# Fitting a minibinder to an archaeal AsnC/Lrp protein

The surface we are covering combines a helical face, rich in tyrosines and aliphatic side chains, with the edge of a β-sheet. It belongs to our target, an archaeal protein containing an AsnC/Lrp transcription regulator ligand-binding domain. Nothing here is measured: every structure and every effect on binding is a prediction.

Target: MEEKDKKEYEEVISSYYGDEQVAALVTFKIDTKGSDSVARRIASSEHIEDVFLVTGDTDIIAKARFPSYAALKKFIVDDVADIDGVKETKTFMVVTTFKERGKIREEEEEPKK

Starting binder: SLEEKAKELQKEAKELSSNYSVEIEVSEDGKVVFVEMMTIKKDGDKDDREDAFLLFFLAFYLLRNQ

Backbone model:
Amino acid sequence: MEEKDKKEYEEVISSYYGDEQVAALVTFKIDTKGSDSVARRIASSEHIEDVFLVTGDTDIIAKARFPSYAALKKFIVDDVADIDGVKETKTFMVVTTFKERGKIREEEEEPKK
Amino acid sequence: SLEEKAKELQKEAKELSSNYSVEIEVSEDGKVVFVEMMTIKKDGDKDDREDAFLLFFLAFYLLRNQ
């Protein structure tokens, strides 16, 4: 990707998403050694709301809510790389939250009439 | 056109390094219907990480705004 195109796209994104919260689910595959240490390290991030050690093809699932595009970018691009023991991540952006923490989410201007 | 942009992002995603993958699926009518980012932790260039993330978020932006 050319540098001038990258800058232009980030300016558009920042103008639209600069102040908008973004929610994501991130899965982590880790080395078998130190799984609790990795989970605690992930949980120490300010924007992580939930961290679960799970069974299956992934090891840890975290739910995060970032105050901005920039905060999400920093976590995925920079912070995750500094977490020892992480082999692989997958990131899923949350499009719509229908229920959270046992409460149905009221549609905050999501549906337009 | 948004269809051309979606196909362009999909092509660029396939050219990412082995440390990063962005999966973008585009429907028959040219809309982004799936986007996922995967990273594999290895020594890598920070610019490659930033390029992968930008492609990922641009695809998400198209998905949200189409």

The 66-residue binder lays its second strand along target residues K87 to T91, and its second helix across the helical face. Each variant mutates the working design, our best so far, and is compared with it. Mutations carry forward only when I say so.

## K5E, F60S and L63P

For K5E, F60S and L63P, the model predicts impaired binding. Beforehand, binder K5 hydrogen-bonds to target Y9, F60 rests on target M93, and L63 grazes target V95. Afterwards, the binder cannot be placed reliably. Proline may disrupt the second helix, though the mutations cannot be separated.

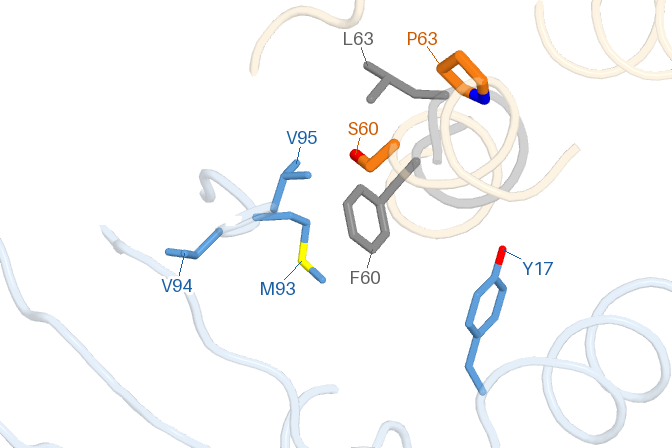
F60S and L63P near target M93 and V95, with old side chains gray, new ones orange and target residues blue. These views use one predicted model apiece and draw its polar contacts as dashes; some don't hold up in repeat predictions, and the text doesn't count them.

## F57W and F60N

The predicted effect of F57W and F60N on binding is essentially null. Binder F57 sits among target I13, Y17, Y69 and L72; tryptophan keeps these neighbors and adds V22 and M93. Asparagine at 60 still meets target M93. This hydrophobic patch apparently has room for a larger ring.

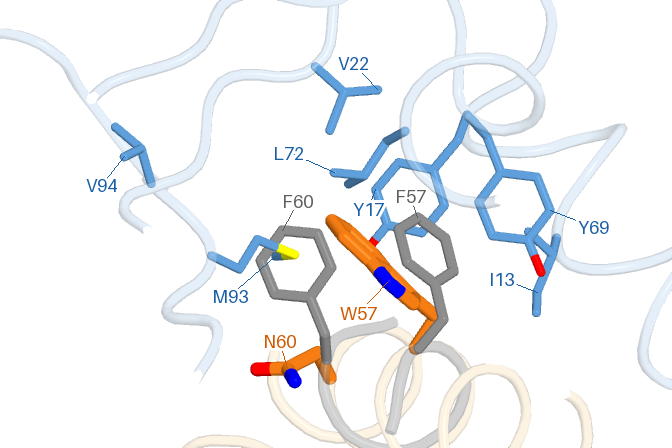
F57W and F60N with target I13, Y17, V22, Y69, L72 and M93.

## K5W, I40Y and K41F

With K5W, I40Y and K41F, the binder is expected to hold about as firmly. W5 trades a hydrogen bond to target Y9 for packing, and Y40 leans on target E88. F41 gains packing against target V80, A81, V86, E88 and T89, but loses the backbone bond to K87. Gains and losses may cancel.

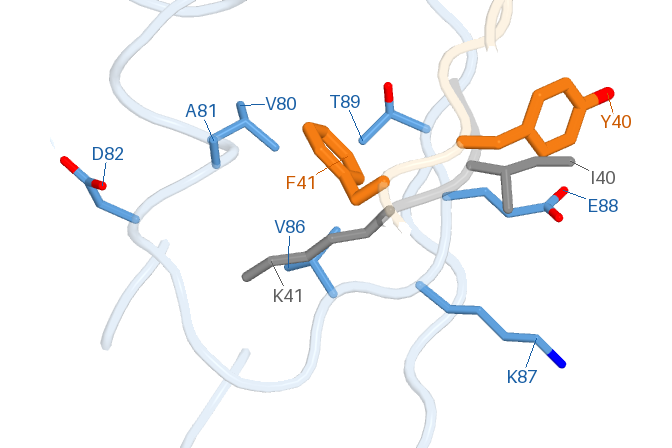
K41F and I40Y beside target V80, A81, V86 and E88.

## L55Q, L58M and F60P

Binding-wise, the L55Q, L58M and F60P variant is predicted to be severely impaired. The original side chains cover target M1, Y9, I13 and M93; the variant has no dependable placement. Proline cannot donate a helical backbone hydrogen bond, making it a plausible suspect, especially since asparagine is tolerated at 60.

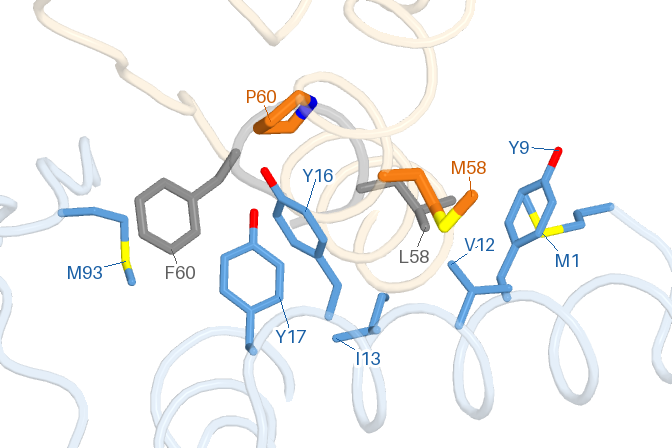
L58M and F60P near target Y9, I13 and M93.

## D51N, L58R and Y61V

Judged against the working design, D51N, L58R and Y61V give a predicted hold neither firmer nor looser. N51 gives up a salt bridge to target K6, R58 keeps target Y9 but leaves I13, and V61 only brushes the target where tyrosine lies against Y16 and Y17. The contacts don't explain this tolerance.

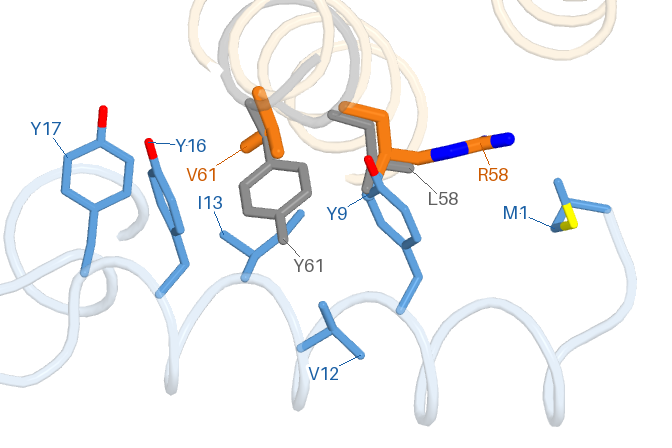
L58R and Y61V with target Y9, I13, Y16 and Y17.

## T39S and Y61W

The model returns roughly unaltered binding for T39S and Y61W. Serine loses threonine's side-chain hydrogen bond to target T89 but keeps the backbone pairing, which may matter more. Tryptophan, another aromatic, takes over the packing against target Y16 and Y17.

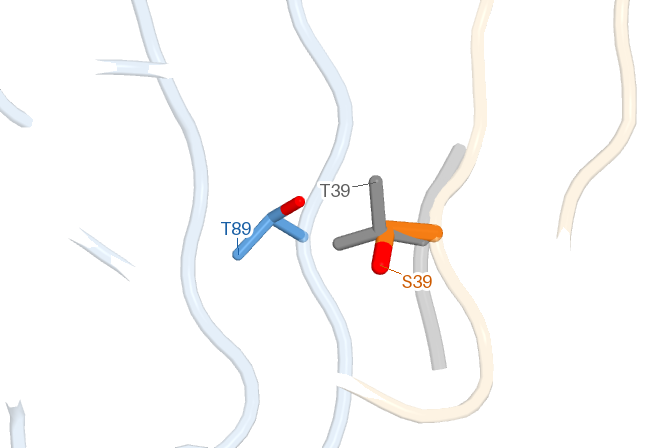
T39S beside target T89.

## R64W and N65W

R64W and N65W have an unfavorable predicted effect on binding. Binder R64 starts with a salt bridge to target E20, and N65 skims target Y16 and Y17. With both tryptophans, the binder's position becomes uncertain. Lost charge pairing or added bulk could be responsible.

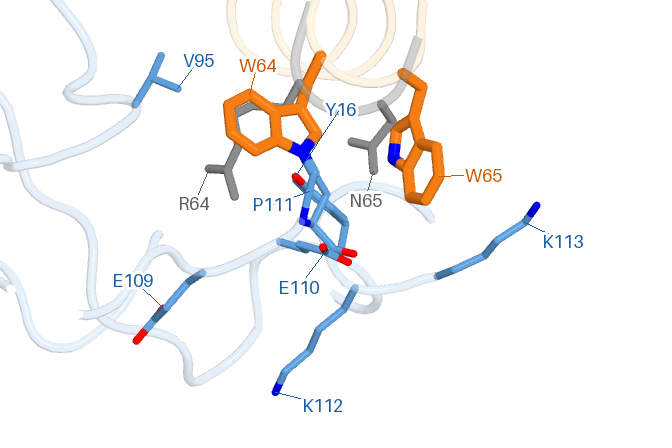
R64W and N65W near target Y16, V95 and residues E109 to K113.

## E36D, R49H and F56W

With E36D, R49H and F56W, the modelled grip is about as firm. The shorter D36 loses target K90 and F92, and H49 loses the hydrogen bond to target V77's backbone. W56 keeps target T91 and M93 and adds F92, perhaps compensating.

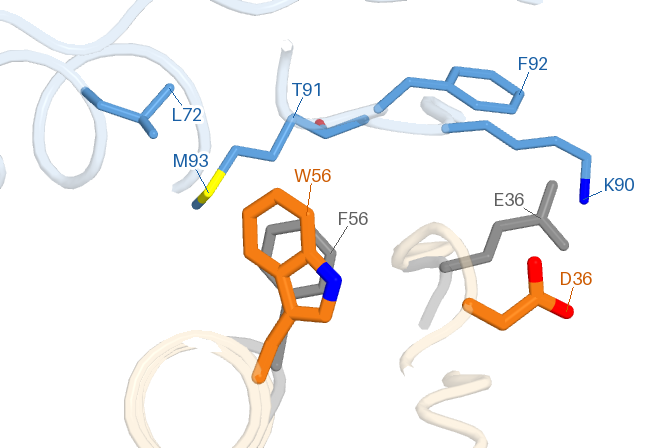
F56W and E36D with target K90, T91, F92 and M93.

## K41R and K46E

Predicted binding is essentially unchanged in the K41R and K46E variant. Arginine preserves the backbone bond to target K87. Reversing the charge at 46 removes a salt bridge to target D78, which therefore looks dispensable here.

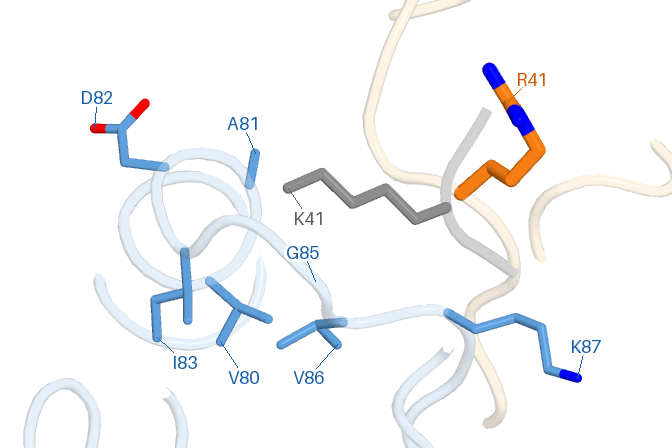
K41R near target V80, A81, V86 and K87.

## F53R and F57V

Against the working design, F53R and F57V give a far looser predicted hold. Binder F53 nestles among target Y69, L72, K73, I76 and V77, with F57 filling the adjoining patch. The variant finds no trustworthy pose. Adding charge while removing bulk probably undermines this hydrophobic center.

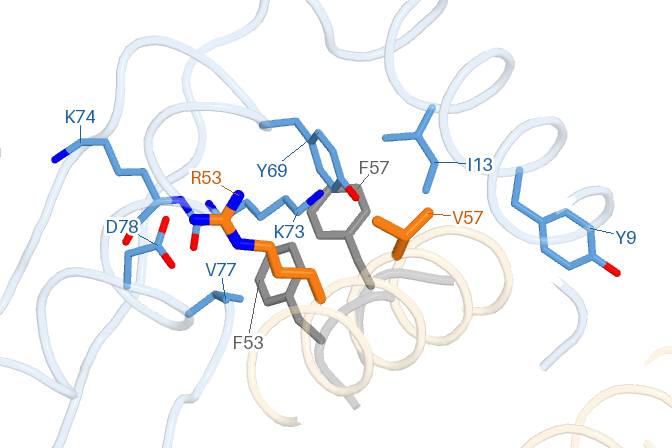
F57V and F53R, laid onto the earlier design's pose, near target I13, Y69, K73 and V77.

## D47K and F57M

For D47K and F57M, the model predicts improved binding. D47 has no lasting target contact, whereas lysine forms a salt bridge with target E3. Flexible methionine keeps phenylalanine's partners and reaches target M93. Either could help. Elsewhere, binder E12 engages target M1, and the strand pairing slips, with M38 replacing M37 opposite target T91. Both mutations enter the working design.

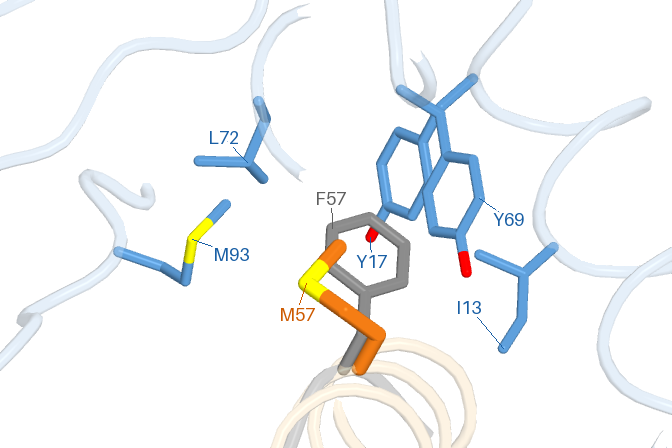
F57M among target I13, Y17, Y69, L72 and M93.

## M38R and T39I

The computed effect of M38R and T39I on binding is about null. The strand slips back: I39 pairs with target T89 instead of packing on E88 and K90 as threonine does, and M37 regains target T91. R38, no longer paired with T91, bridges to target E88 but sits near positive K90, so attraction and repulsion may balance.

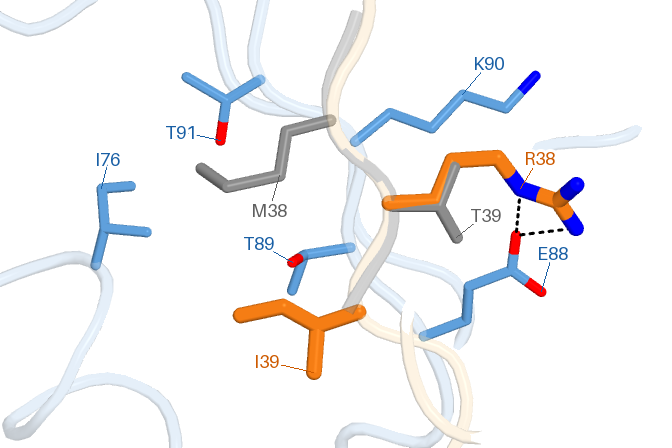
M38R and T39I along target E88, T89, K90 and T91.

## E12D and F56I

With E12D and F56I, the binder is predicted to hold less firmly. Aspartate loses glutamate's packing and hydrogen bond to target M1, and isoleucine loses phenylalanine's contact with target T91 and M93. Both replacements may simply lack the reach.

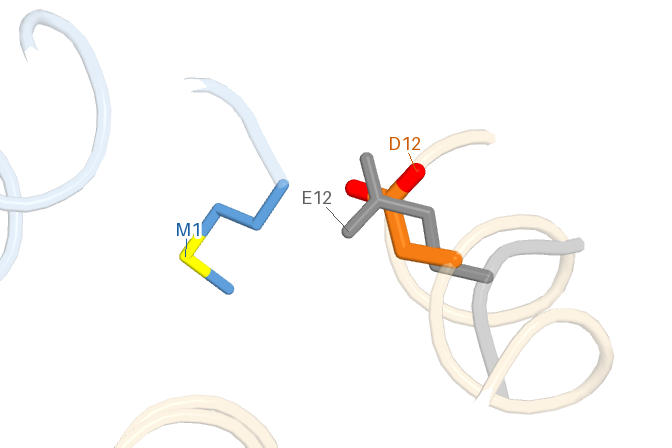
E12D beside target M1.

## T39I and K41I

In predicted binding, the T39I and K41I variant is improved. I39 again pairs with target T89. Where lysine packs only on target E88, I41 settles against V80, A81, V86 and K87 and bonds to K87's backbone. Unlike the earlier phenylalanine, it combines hydrophobic packing with strand pairing, which may explain the gain, although neither mutation is tested alone. We keep both.

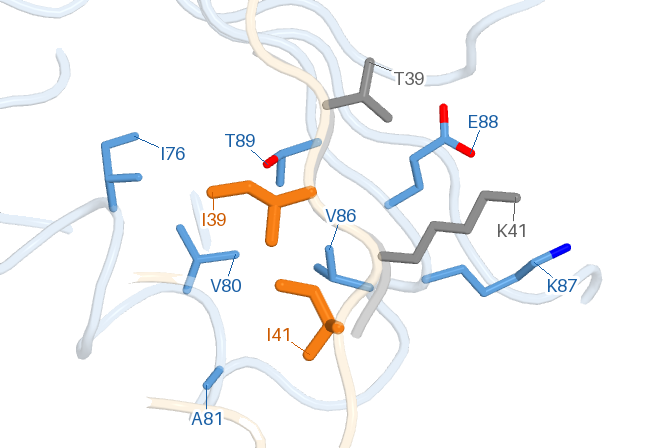
K41I and T39I with target V80, A81, V86, K87 and T89.

## S27D and M38R

Compared with that working design, S27D and M38R give a looser predicted hold. Binder position 27 stays clear of the target. R38 retains methionine's packing on target E88 and K90 and adds a salt bridge to E88, yet binder R49 and E50 lose their packing on target V77. The local contacts don't explain the decline.

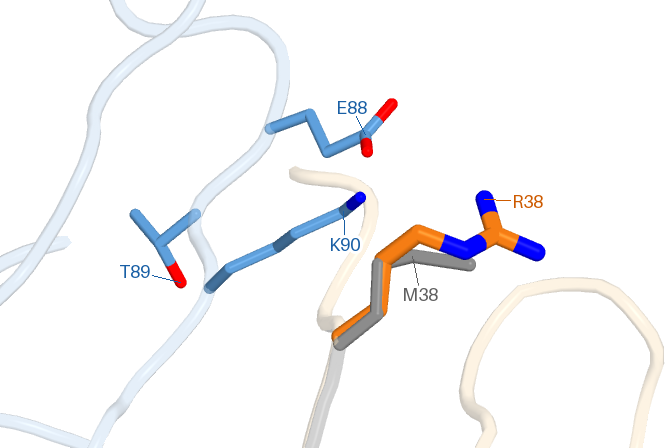
M38R beside target E88, T89 and K90.

## S17N and I41K

The model gives impaired binding for S17N and I41K. Binder position 17 makes no steady target contact either way. Lysine at 41 hydrogen-bonds to the backbone of target A81 and I83, but abandons V80, V86 and the K87 pairing. Those polar bonds seem a poor exchange.

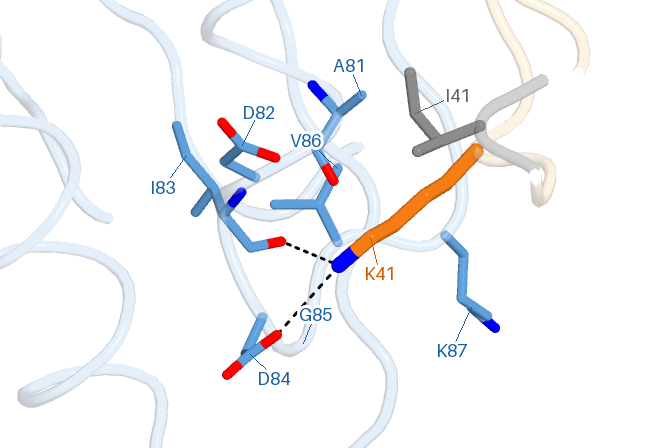
I41K near target A81, I83, V86 and K87.

## Q10E, D43G and D45N

The predicted effect of Q10E, D43G and D45N on binding is favorable. None of these binder positions steadily touches the target, before or after. However, binder K42 gains a salt bridge to target D31, and I41 extends its packing to target E88 and T89. Removing two negative charges, or adding glycine's flexibility, may let the loop settle. All three are carried forward.

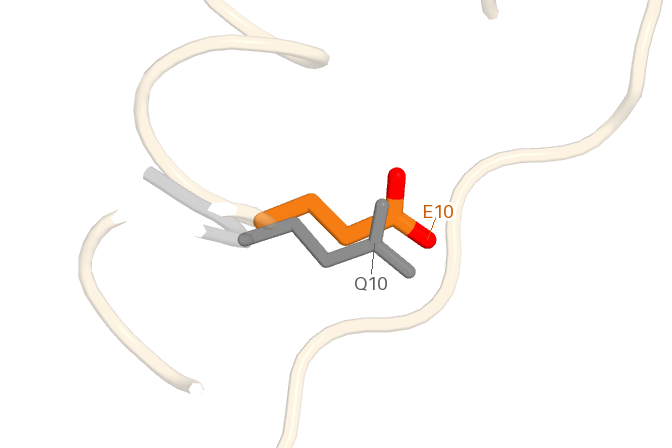
Q10E, with no target residue close enough to be drawn.

## M38R and I41K

With M38R and I41K, the binder is predicted to hold far less firmly. R38 again adds a salt bridge to target E88, but K41 loses isoleucine's packing and backbone bond, barely reaching target K87. Binder K42 also lets go of target D31 and K87. The loop appears to lose its anchor, though arginine may share the blame.

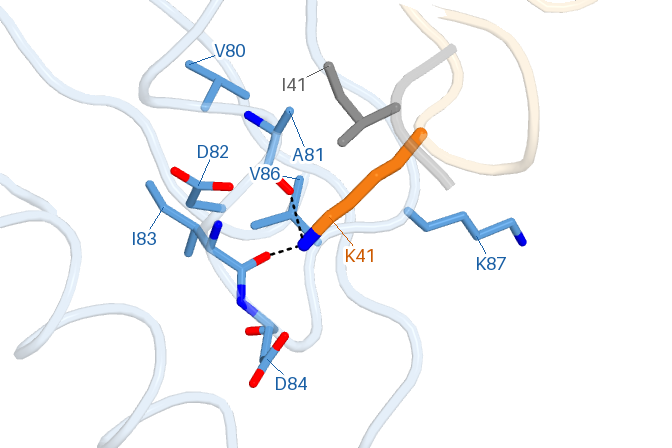
I41K near target V80, A81, V86 and K87.

## What this target wants

The best design carries Q10E, T39I, K41I, D43G, D45N, D47K and F57M. It is predicted to bind far better than the start, with a confidently modelled interface.

Final binder: SLEEKAKELEKEAKELSSNYSVEIEVSEDGKVVFVEMMIIIKGGNKKDREDAFLLFMLAFYLLRNQ

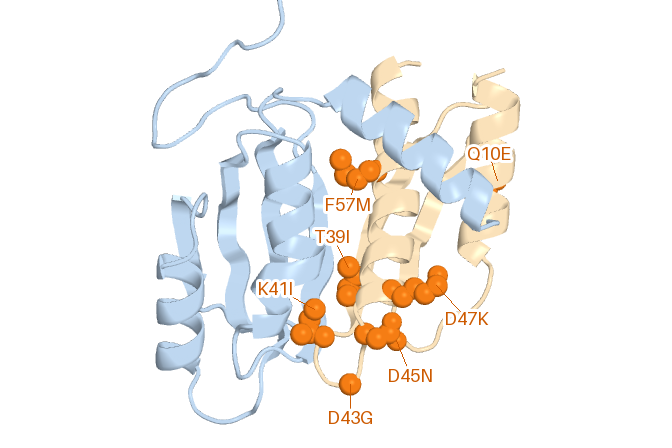
The final complex, with the target pale blue, the binder pale orange and side chains that differ from the start as orange spheres.

The predictions favor a continuous helix with a substantial hydrophobic center: binder F53 against target Y69, L72, I76 and V77, methionine or an aromatic at 57, and an aromatic at 56 over target T91 and M93. Binder positions 58, 60 and 61 appear more forgiving.

Along the sheet, they favor backbone pairing from binder 37, 39 and 41 to target T91, T89 and K87, with isoleucine at 41 against target V80, A81 and V86, and a less acidic loop following it. Around the rim, binder K42, K47 and R64 complement target D31, E3 and E20, while binder E12 reaches target M1.

The predictions argue against proline in the second helix, charge and lost bulk at its center, paired tryptophans at its end, and a return to lysine at 41. An extra salt bridge is no guarantee either: arginine at 38 forms one every time, yet none of its variants improves predicted binding. Because the mutations come in groups, these single-position preferences remain inferences.